# Mutating a minibinder against a crystallin domain

A tryptophan on a loop, with acidic residues and a short helical stretch elsewhere in the site, marks the binding surface of this target, a beta/gamma crystallin 'Greek key' domain-containing protein from Neognathae. All structures and outcomes here are model predictions, untested by experiment.

Target: MSASCCAQHPTPAVPWPPHEATKGKKRPHLTMNRITVYERANFEGLSREFTCDVPDLHELDFGNCIASLKVVGQPWIAYTDPKYEGEPHAFEEGEYPSVDQPNSFSALRLVHHDLGDPQITLYEHPNFKGACKVVTEETNLAYGYFNDRVASHVVQRGVWLLYQNPGRGGWHCLAWPGEHLADYKLELNFQSRLSHLRPLRPGRPLHPPMDEPGPALSGCVQWLWLAGPASASPTQYFQ

Starting binder: GMTFKEAYKDIEQIIKNQAEILKSKELYKELMKILKEVLKVKGLSEKEKMIALRKAYRQIDRELREAKREYYAEQARKNQ

Folding the sequences together gives this model.
């Protein structure tokens, strides 16, 4: 809890000053990455705020009910099936008064990865062989050698969106650090038809109060959900 | 974005490719049945056809994921 006021000693005849009172602290959710979801467009209707992963929105009576949302801090991934399966939809920091597929989300996952200084290496052949291209920013491959020729990748830093068509179009999927993909033909619905990619953007830094540096207590953080995506195959969807 | 015809053709190709990888003619037939149901509904706008197609693909994708889990589990047992 954020700082203000006190712990105490039991004392006999002369009361010592109590243990320094813990100073008032801001509630942890005000300084945490969060997503607020709304039943209707334009931030109307019932709403819920989340600071940790939600593997099944249906257990919270909010499954397939989201039409608008707001993200503070790091991005969230909304999935159309529970347990982080189905189509992934990335929501970077900002306000979304009308999501493209309302009433379709069943799970939410916070992106915990460091999103600064992103880097992905694309390879011409499976198993990280052949010519390669190091990419560090949003890139349109359509008029270059690697258009429709990528067969494997290694993500060094960041989380990346991979798109079948230029201009962020067609099928897309996520590429996660530590989950290098050795064979696009085997694993991806669009196989080698990759034409565009971009990194997810980090959110603005979140600050605790300056004069109250109490311990941060994460109410919903569970370290088990930090292990990354559980799906054996990347989920893709079309736009 | 993709047109209905483009998306339909891509999904058909995905079914063919994945059924071949998984060596399952039965899976191919089952998934194609799901896809073809989209064509039986008449009187839909292009937007409504895309919505129906996305719903069909979500079902197809769920069945593909399940089939892949079974396939890889079998491969792991054979390699024990």

The binder approaches mainly through helices 1 and 3. Residues named from Thr80 upward belong to the target, and lower numbers to the binder. Each round mutates the reference, the best design so far, initially the starting binder.

## Round 1: M2R/A7M/D61N

Loop residue Met2 touches target Gly170 and hydrogen-bonds to Gln239 backbone to backbone, Ala7 (helix 1) meets Phe238, and Asp61 (helix 3) grazes Gly86 and Thr235. What does replacing all three do?

Predicted affinity stays about level, and the reference stands. Arg2 keeps Gly170, both Arg2 and Met7 reach Trp171, and Asn61 hydrogen-bonds to Asn189. These gains may offset the lost Phe238 and Gln239 contacts.

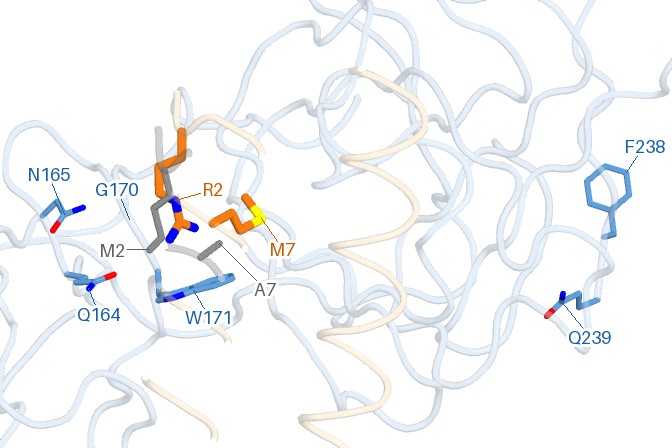
M2R/A7M near target Gly170, Trp171 and Phe238, with old side chains gray, new ones orange and target residues blue. These views use one predicted model apiece and draw its polar contacts as dashes; a bond that most other predictions lack is treated as absent in the text.

## Round 2: R54Y

Arg54, in helix 3, lies against target Gln101 and Phe238. How does tyrosine fare there?

The mutation is predicted to weaken binding and is dropped. Tyr54 hydrogen-bonds to Gln101 but leaves Phe238. Elsewhere, Ile21 gains Lys185 while Arg65 loses its salt bridge to Glu85. The losses seem to outweigh the gains.

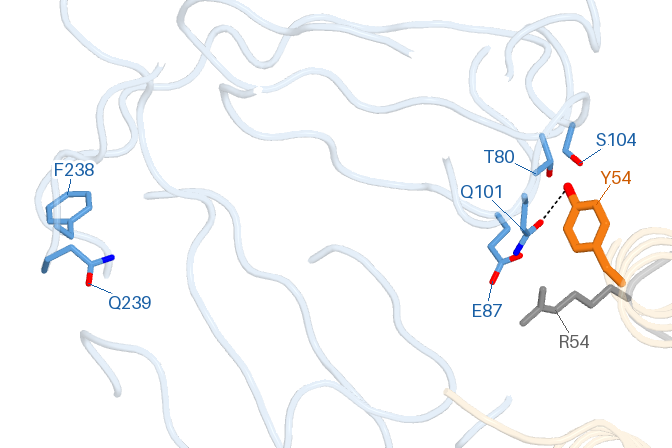
R54Y beside target Gln101 and Phe238.

## Round 3: I21F/D61F/K68T

Ile21, in helix 1, rests on target Leu186. In helix 3, Asp61 skims Gly86 and Thr235, and Lys68 skims Glu187 and Ser233. What follows from two rings and a threonine?

Predicted affinity decreases sharply, and the reference stays. No reliable complex emerges. The rings may crowd the interface, but no single mutation can be blamed.

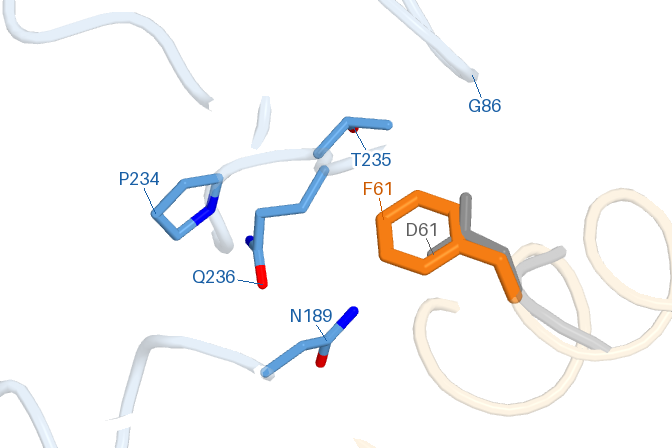
D61F, laid onto the earlier design's pose, near target Gly86, Asn189 and Thr235.

## Round 4: R54A

What happens if Arg54, which contacts target Gln101 and Phe238, shrinks to alanine?

This is a poorer predicted binder, so arginine stays. Ala54 keeps Phe238 but loses Gln101, and Arg65 loses its salt bridges to Asp81 and Glu85. Since tyrosine also disturbs Arg65, Arg54 may help position helix 3 against these acids.

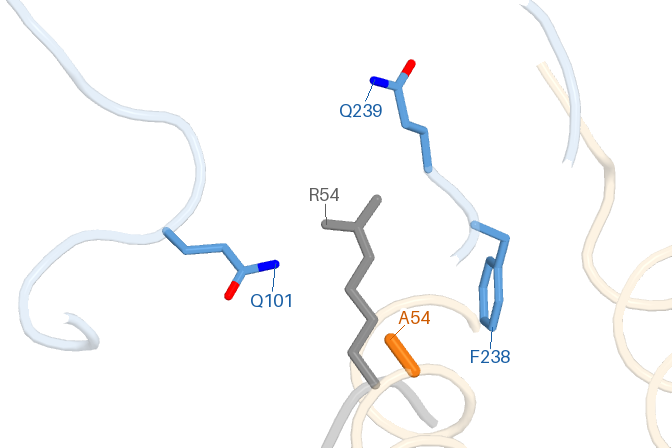
R54A beside target Gln101 and Phe238.

## Round 5: L53F/R54K/K68Y

Along helix 3, Leu53 brushes target Phe238, Arg54 meets Gln101 and Phe238, and Lys68 just reaches Glu187 and Ser233. How do two aromatics and a lysine compare?

They are predicted to weaken binding greatly and are discarded. The binder cannot be placed with confidence, so contacts offer no explanation.

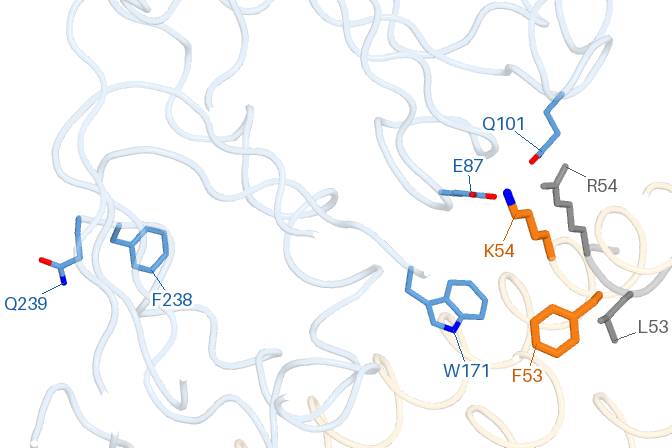
L53F/R54K near target Gln101, Trp171 and Phe238.

## Round 6: M2R/A7M/I21V

Met2 contacts target Gly170 and Gln239, Ala7 touches Phe238, and Ile21 sits on Leu186. What comes of pairing two mutations from round 1 with a smaller residue at 21?

Predicted affinity increases, and this design becomes the reference. Arg2 and Met7 settle against Trp171, while Asp10 stops packing on that ring. Val21 touches both Lys185 and Leu186, and Gln18 gains Asn189 and a hydrogen bond to the Leu188 backbone. Valine may let helix 1 sit closer, but this design also differs from round 1 in keeping Asp61, so the credit is unresolved.

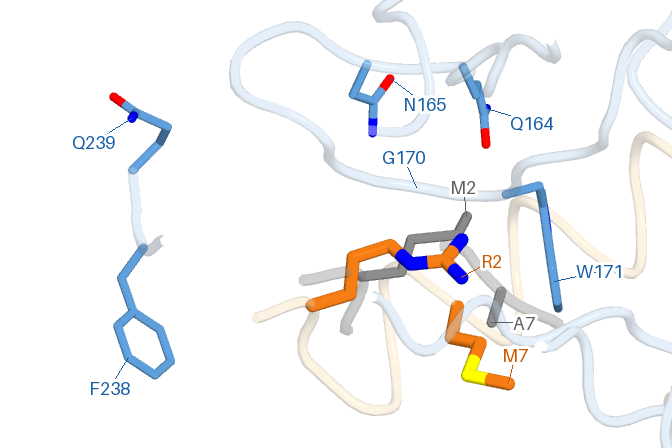
M2R/A7M near target Gly170, Trp171 and Phe238.

## Round 7: I11W/D61N/R62T

Ile11, in helix 1, leans on target Trp171. In helix 3, Asp61 now hydrogen-bonds to Asn189, and Arg62 forms a salt bridge with Asp81. What if all three change?

The result is a far poorer predicted binder and is set aside. Its position is uncertain. A bulky Trp11 may crowd Trp171, and threonine cannot form the salt bridge.

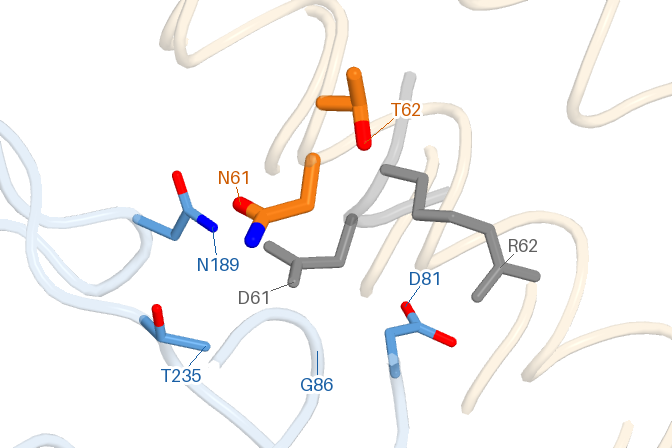
D61N/R62T near target Asp81 and Asn189.

## Round 8: M7A/D61N/L64I

Met7 lies on target Trp171, Asp61 bonds to Asn189, and Leu64 (helix 3) grazes that same asparagine. How do these modest substitutions play out?

Predicted affinity decreases steeply, leaving the reference unchanged. There is no dependable structure to explain why. Ala7 and Asn61 are each tolerated in earlier designs, so Ile64 or the combination may be responsible.

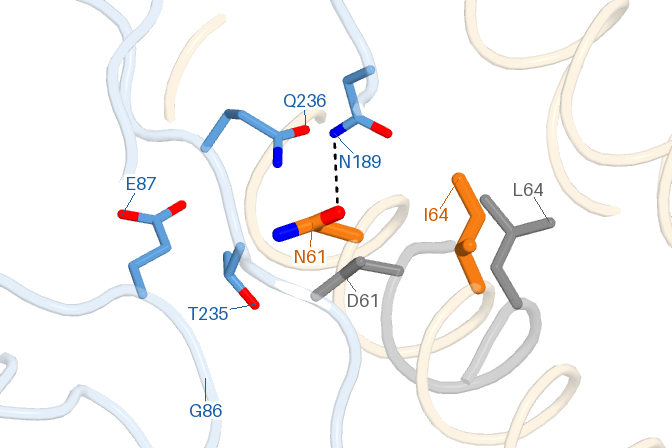
D61N/L64I near target Gly86, Asn189 and Thr235.

## Round 9: Y72R

Tyr72, in helix 3, touches target Leu186 and hydrogen-bonds to Glu187. What does arginine do in its place?

It is predicted to strengthen binding and joins the reference. Arg72 forms a salt bridge with Glu187, and Lys68 now rests on Leu186. A positive partner probably suits the glutamate better than a neutral hydroxyl does, while the leucine stays covered.

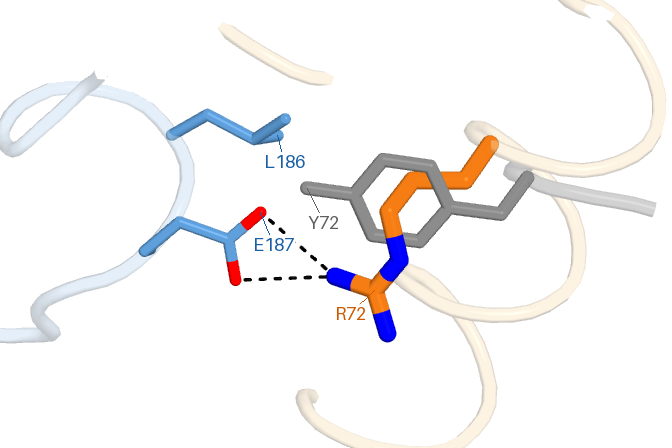
Y72R beside target Leu186 and Glu187.

## Round 10: D10H/Q18R/L22V

In helix 1, Asp10 hydrogen-bonds to target Gln164 and Trp171 and pairs with Arg193. Gln18 bonds to the Lys185 and Leu188 backbone and touches Asn189, while Leu22 brushes Leu186. What is the effect of replacing them?

Binding is predicted to weaken greatly, and the reference holds. No trustworthy arrangement is found, plausibly because two polar anchors change at once.

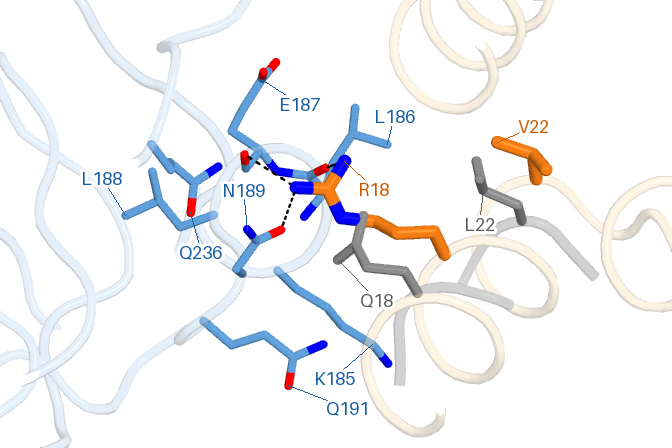
Q18R/L22V near target Lys185, Leu186 and Leu188.

## Round 11: D10Q/Q18F/R58K

Asp10 and Gln18 hold the same polar contacts. Arg58, in helix 3, touches target Thr80, pairs with Glu87 and hydrogen-bonds to Gln101 and Ser104. How do glutamine, phenylalanine and lysine perform?

They make a much poorer predicted binder and are not kept. The binder shifts. Gln10 retains Trp171 and meets Phe238 but lacks Gln164 and Arg193, Phe18 lies along Leu186 to Asn189 without hydrogen bonds, and Lys58 turns to Asp81. Ile11 loses Trp171, Asp61 its bond to Asn189, and Arg65 its bridge to Asp81. The new packing apparently cannot repay these losses.

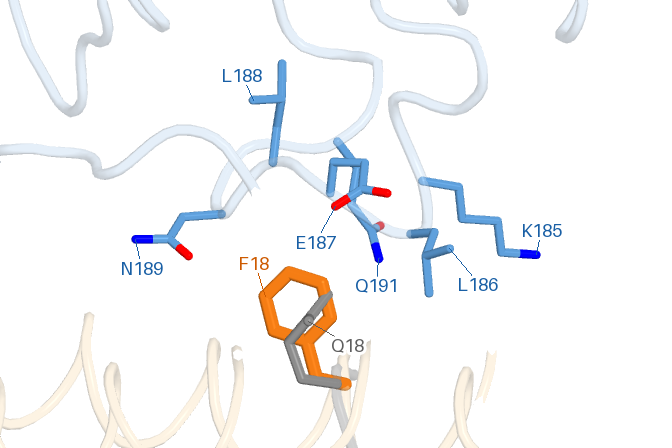
Q18F beside target Leu186, Glu187, Leu188 and Asn189.

## Round 12: Q18E/R54M/R62S

Gln18 bonds to the target backbone, Arg54 touches Gln101, and Arg62 pairs with Asp81. What results from adding an acid and removing two positive charges?

A large decrease in predicted affinity leaves the reference in place. The model cannot settle the binder's position, though a more negative surface would plausibly suit this acidic site poorly.

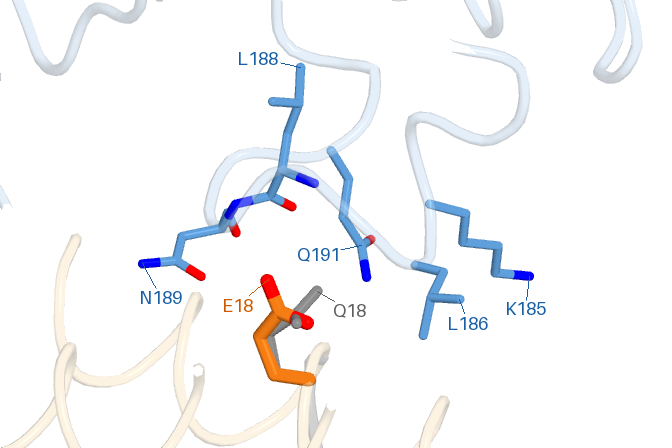
Q18E, laid onto the earlier design's pose, near target Lys185, Leu188 and Asn189.

## Round 13: Q18E

Gln18 hydrogen-bonds to the backbone of target Lys185 and Leu188. What does glutamate do alone?

Even alone, it is predicted to weaken binding greatly, yields no reliable complex and is rejected. Glutamate has nearly glutamine's shape but is charged and cannot donate hydrogen bonds, suggesting that Gln18 donates to backbone carbonyls. This mutation could suffice to explain round 12.

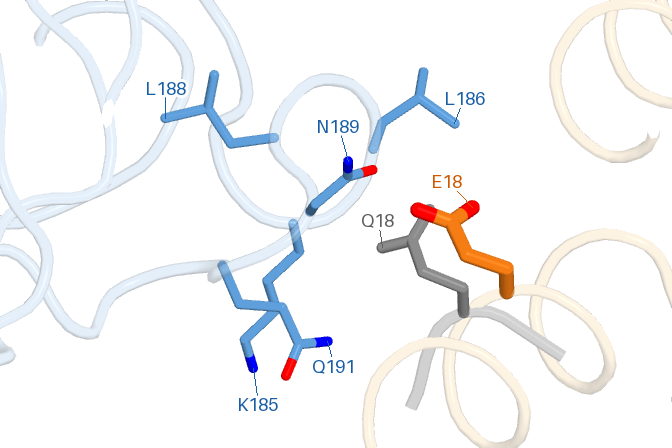
Q18E beside target Lys185, Leu188 and Asn189.

## Round 14: I14W/V21Y/R69L

In helix 1, Ile14 contacts target Trp171 and Asn189, and Val21 contacts Lys185 and Leu186. Arg69, in helix 3, pairs with Glu85. Where do two aromatics and a leucine lead?

Predicted affinity decreases greatly, so the reference remains. Trp14 meets Leu188 and Asn189 but misses Trp171, Tyr21 keeps only Leu186, and Leu69 finds no lasting partner. The binder moves, gaining contacts with Gln191 and the Lys185 backbone but losing Gln18's backbone bonds and Asp10's bond to Trp171. The added bulk may displace helix 1.

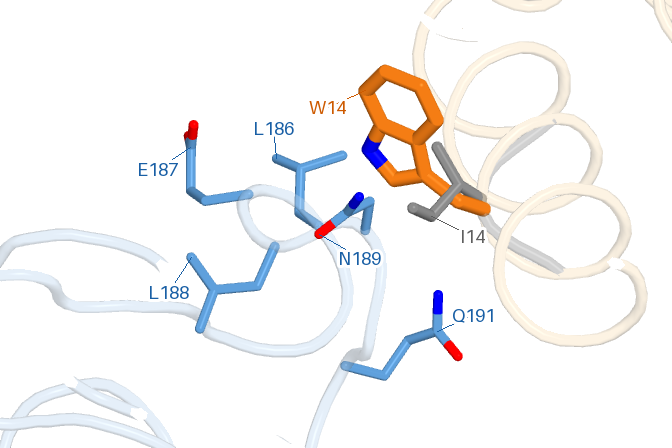
I14W, with the old binder laid onto the new pose, near target Leu188 and Asn189.

## Round 15: R2K/L64T/K68H

Arg2 lies on target Gly170 and Trp171, and Leu64 skims Asn189. Lys68 now hydrogen-bonds to Asn189 and the backbone of Leu186 and Glu187. How does the design respond to replacing them?

It becomes a far poorer predicted binder, and the mutations are dropped. Its placement is unresolved. Histidine may be too short to replace Lys68's bonds, although the other mutations could contribute.

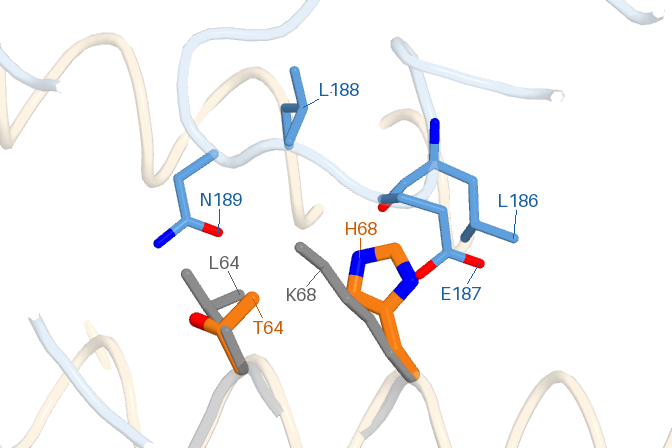
L64T/K68H, laid onto the earlier design's pose, near target Leu186, Glu187 and Asn189.

## The final design: M2R/A7M/I21V/Y72R

The best design comes from round 9 and is a far better predicted binder than the start, with a confidently modelled interface.

Final binder: GRTFKEMYKDIEQIIKNQAEVLKSKELYKELMKILKEVLKVKGLSEKEKMIALRKAYRQIDRELREAKREYRAEQARKNQ

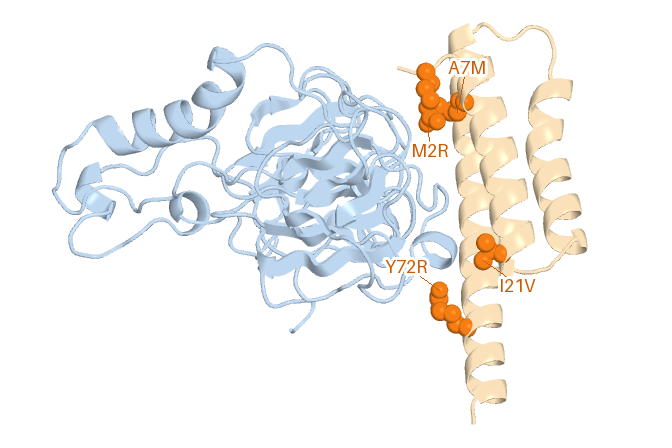
The final complex, with the target pale blue, the binder pale orange and the side chains of M2R/A7M/I21V/Y72R as orange spheres.

## What this target wants

The predictions favor surrounding target Trp171 with nonpolar surface from Met7, Ile11, Ile14, Tyr57 and the long Arg2 side chain, with Asp10 linking Gln164, Trp171 and Arg193. Along target Lys185 to Asn189, they favor a neutral amide at 18, a compact aliphatic residue at 21, and hydrogen bonds from Asp61 and Lys68. On helix 3, they favor arginines at 58, 62, 65, 69 and 72 facing the target's acids, and at 54 beside Gln101.

Single mutations support Gln18, Arg54 and Arg72 most directly, and argue against an acid at 18 and tyrosine or alanine at 54. With less certainty, the combined mutations argue against bulky aromatics at 11, 14, 18 or 21, replacing Asp10 or Lys68, and stripping positive charge from helix 3.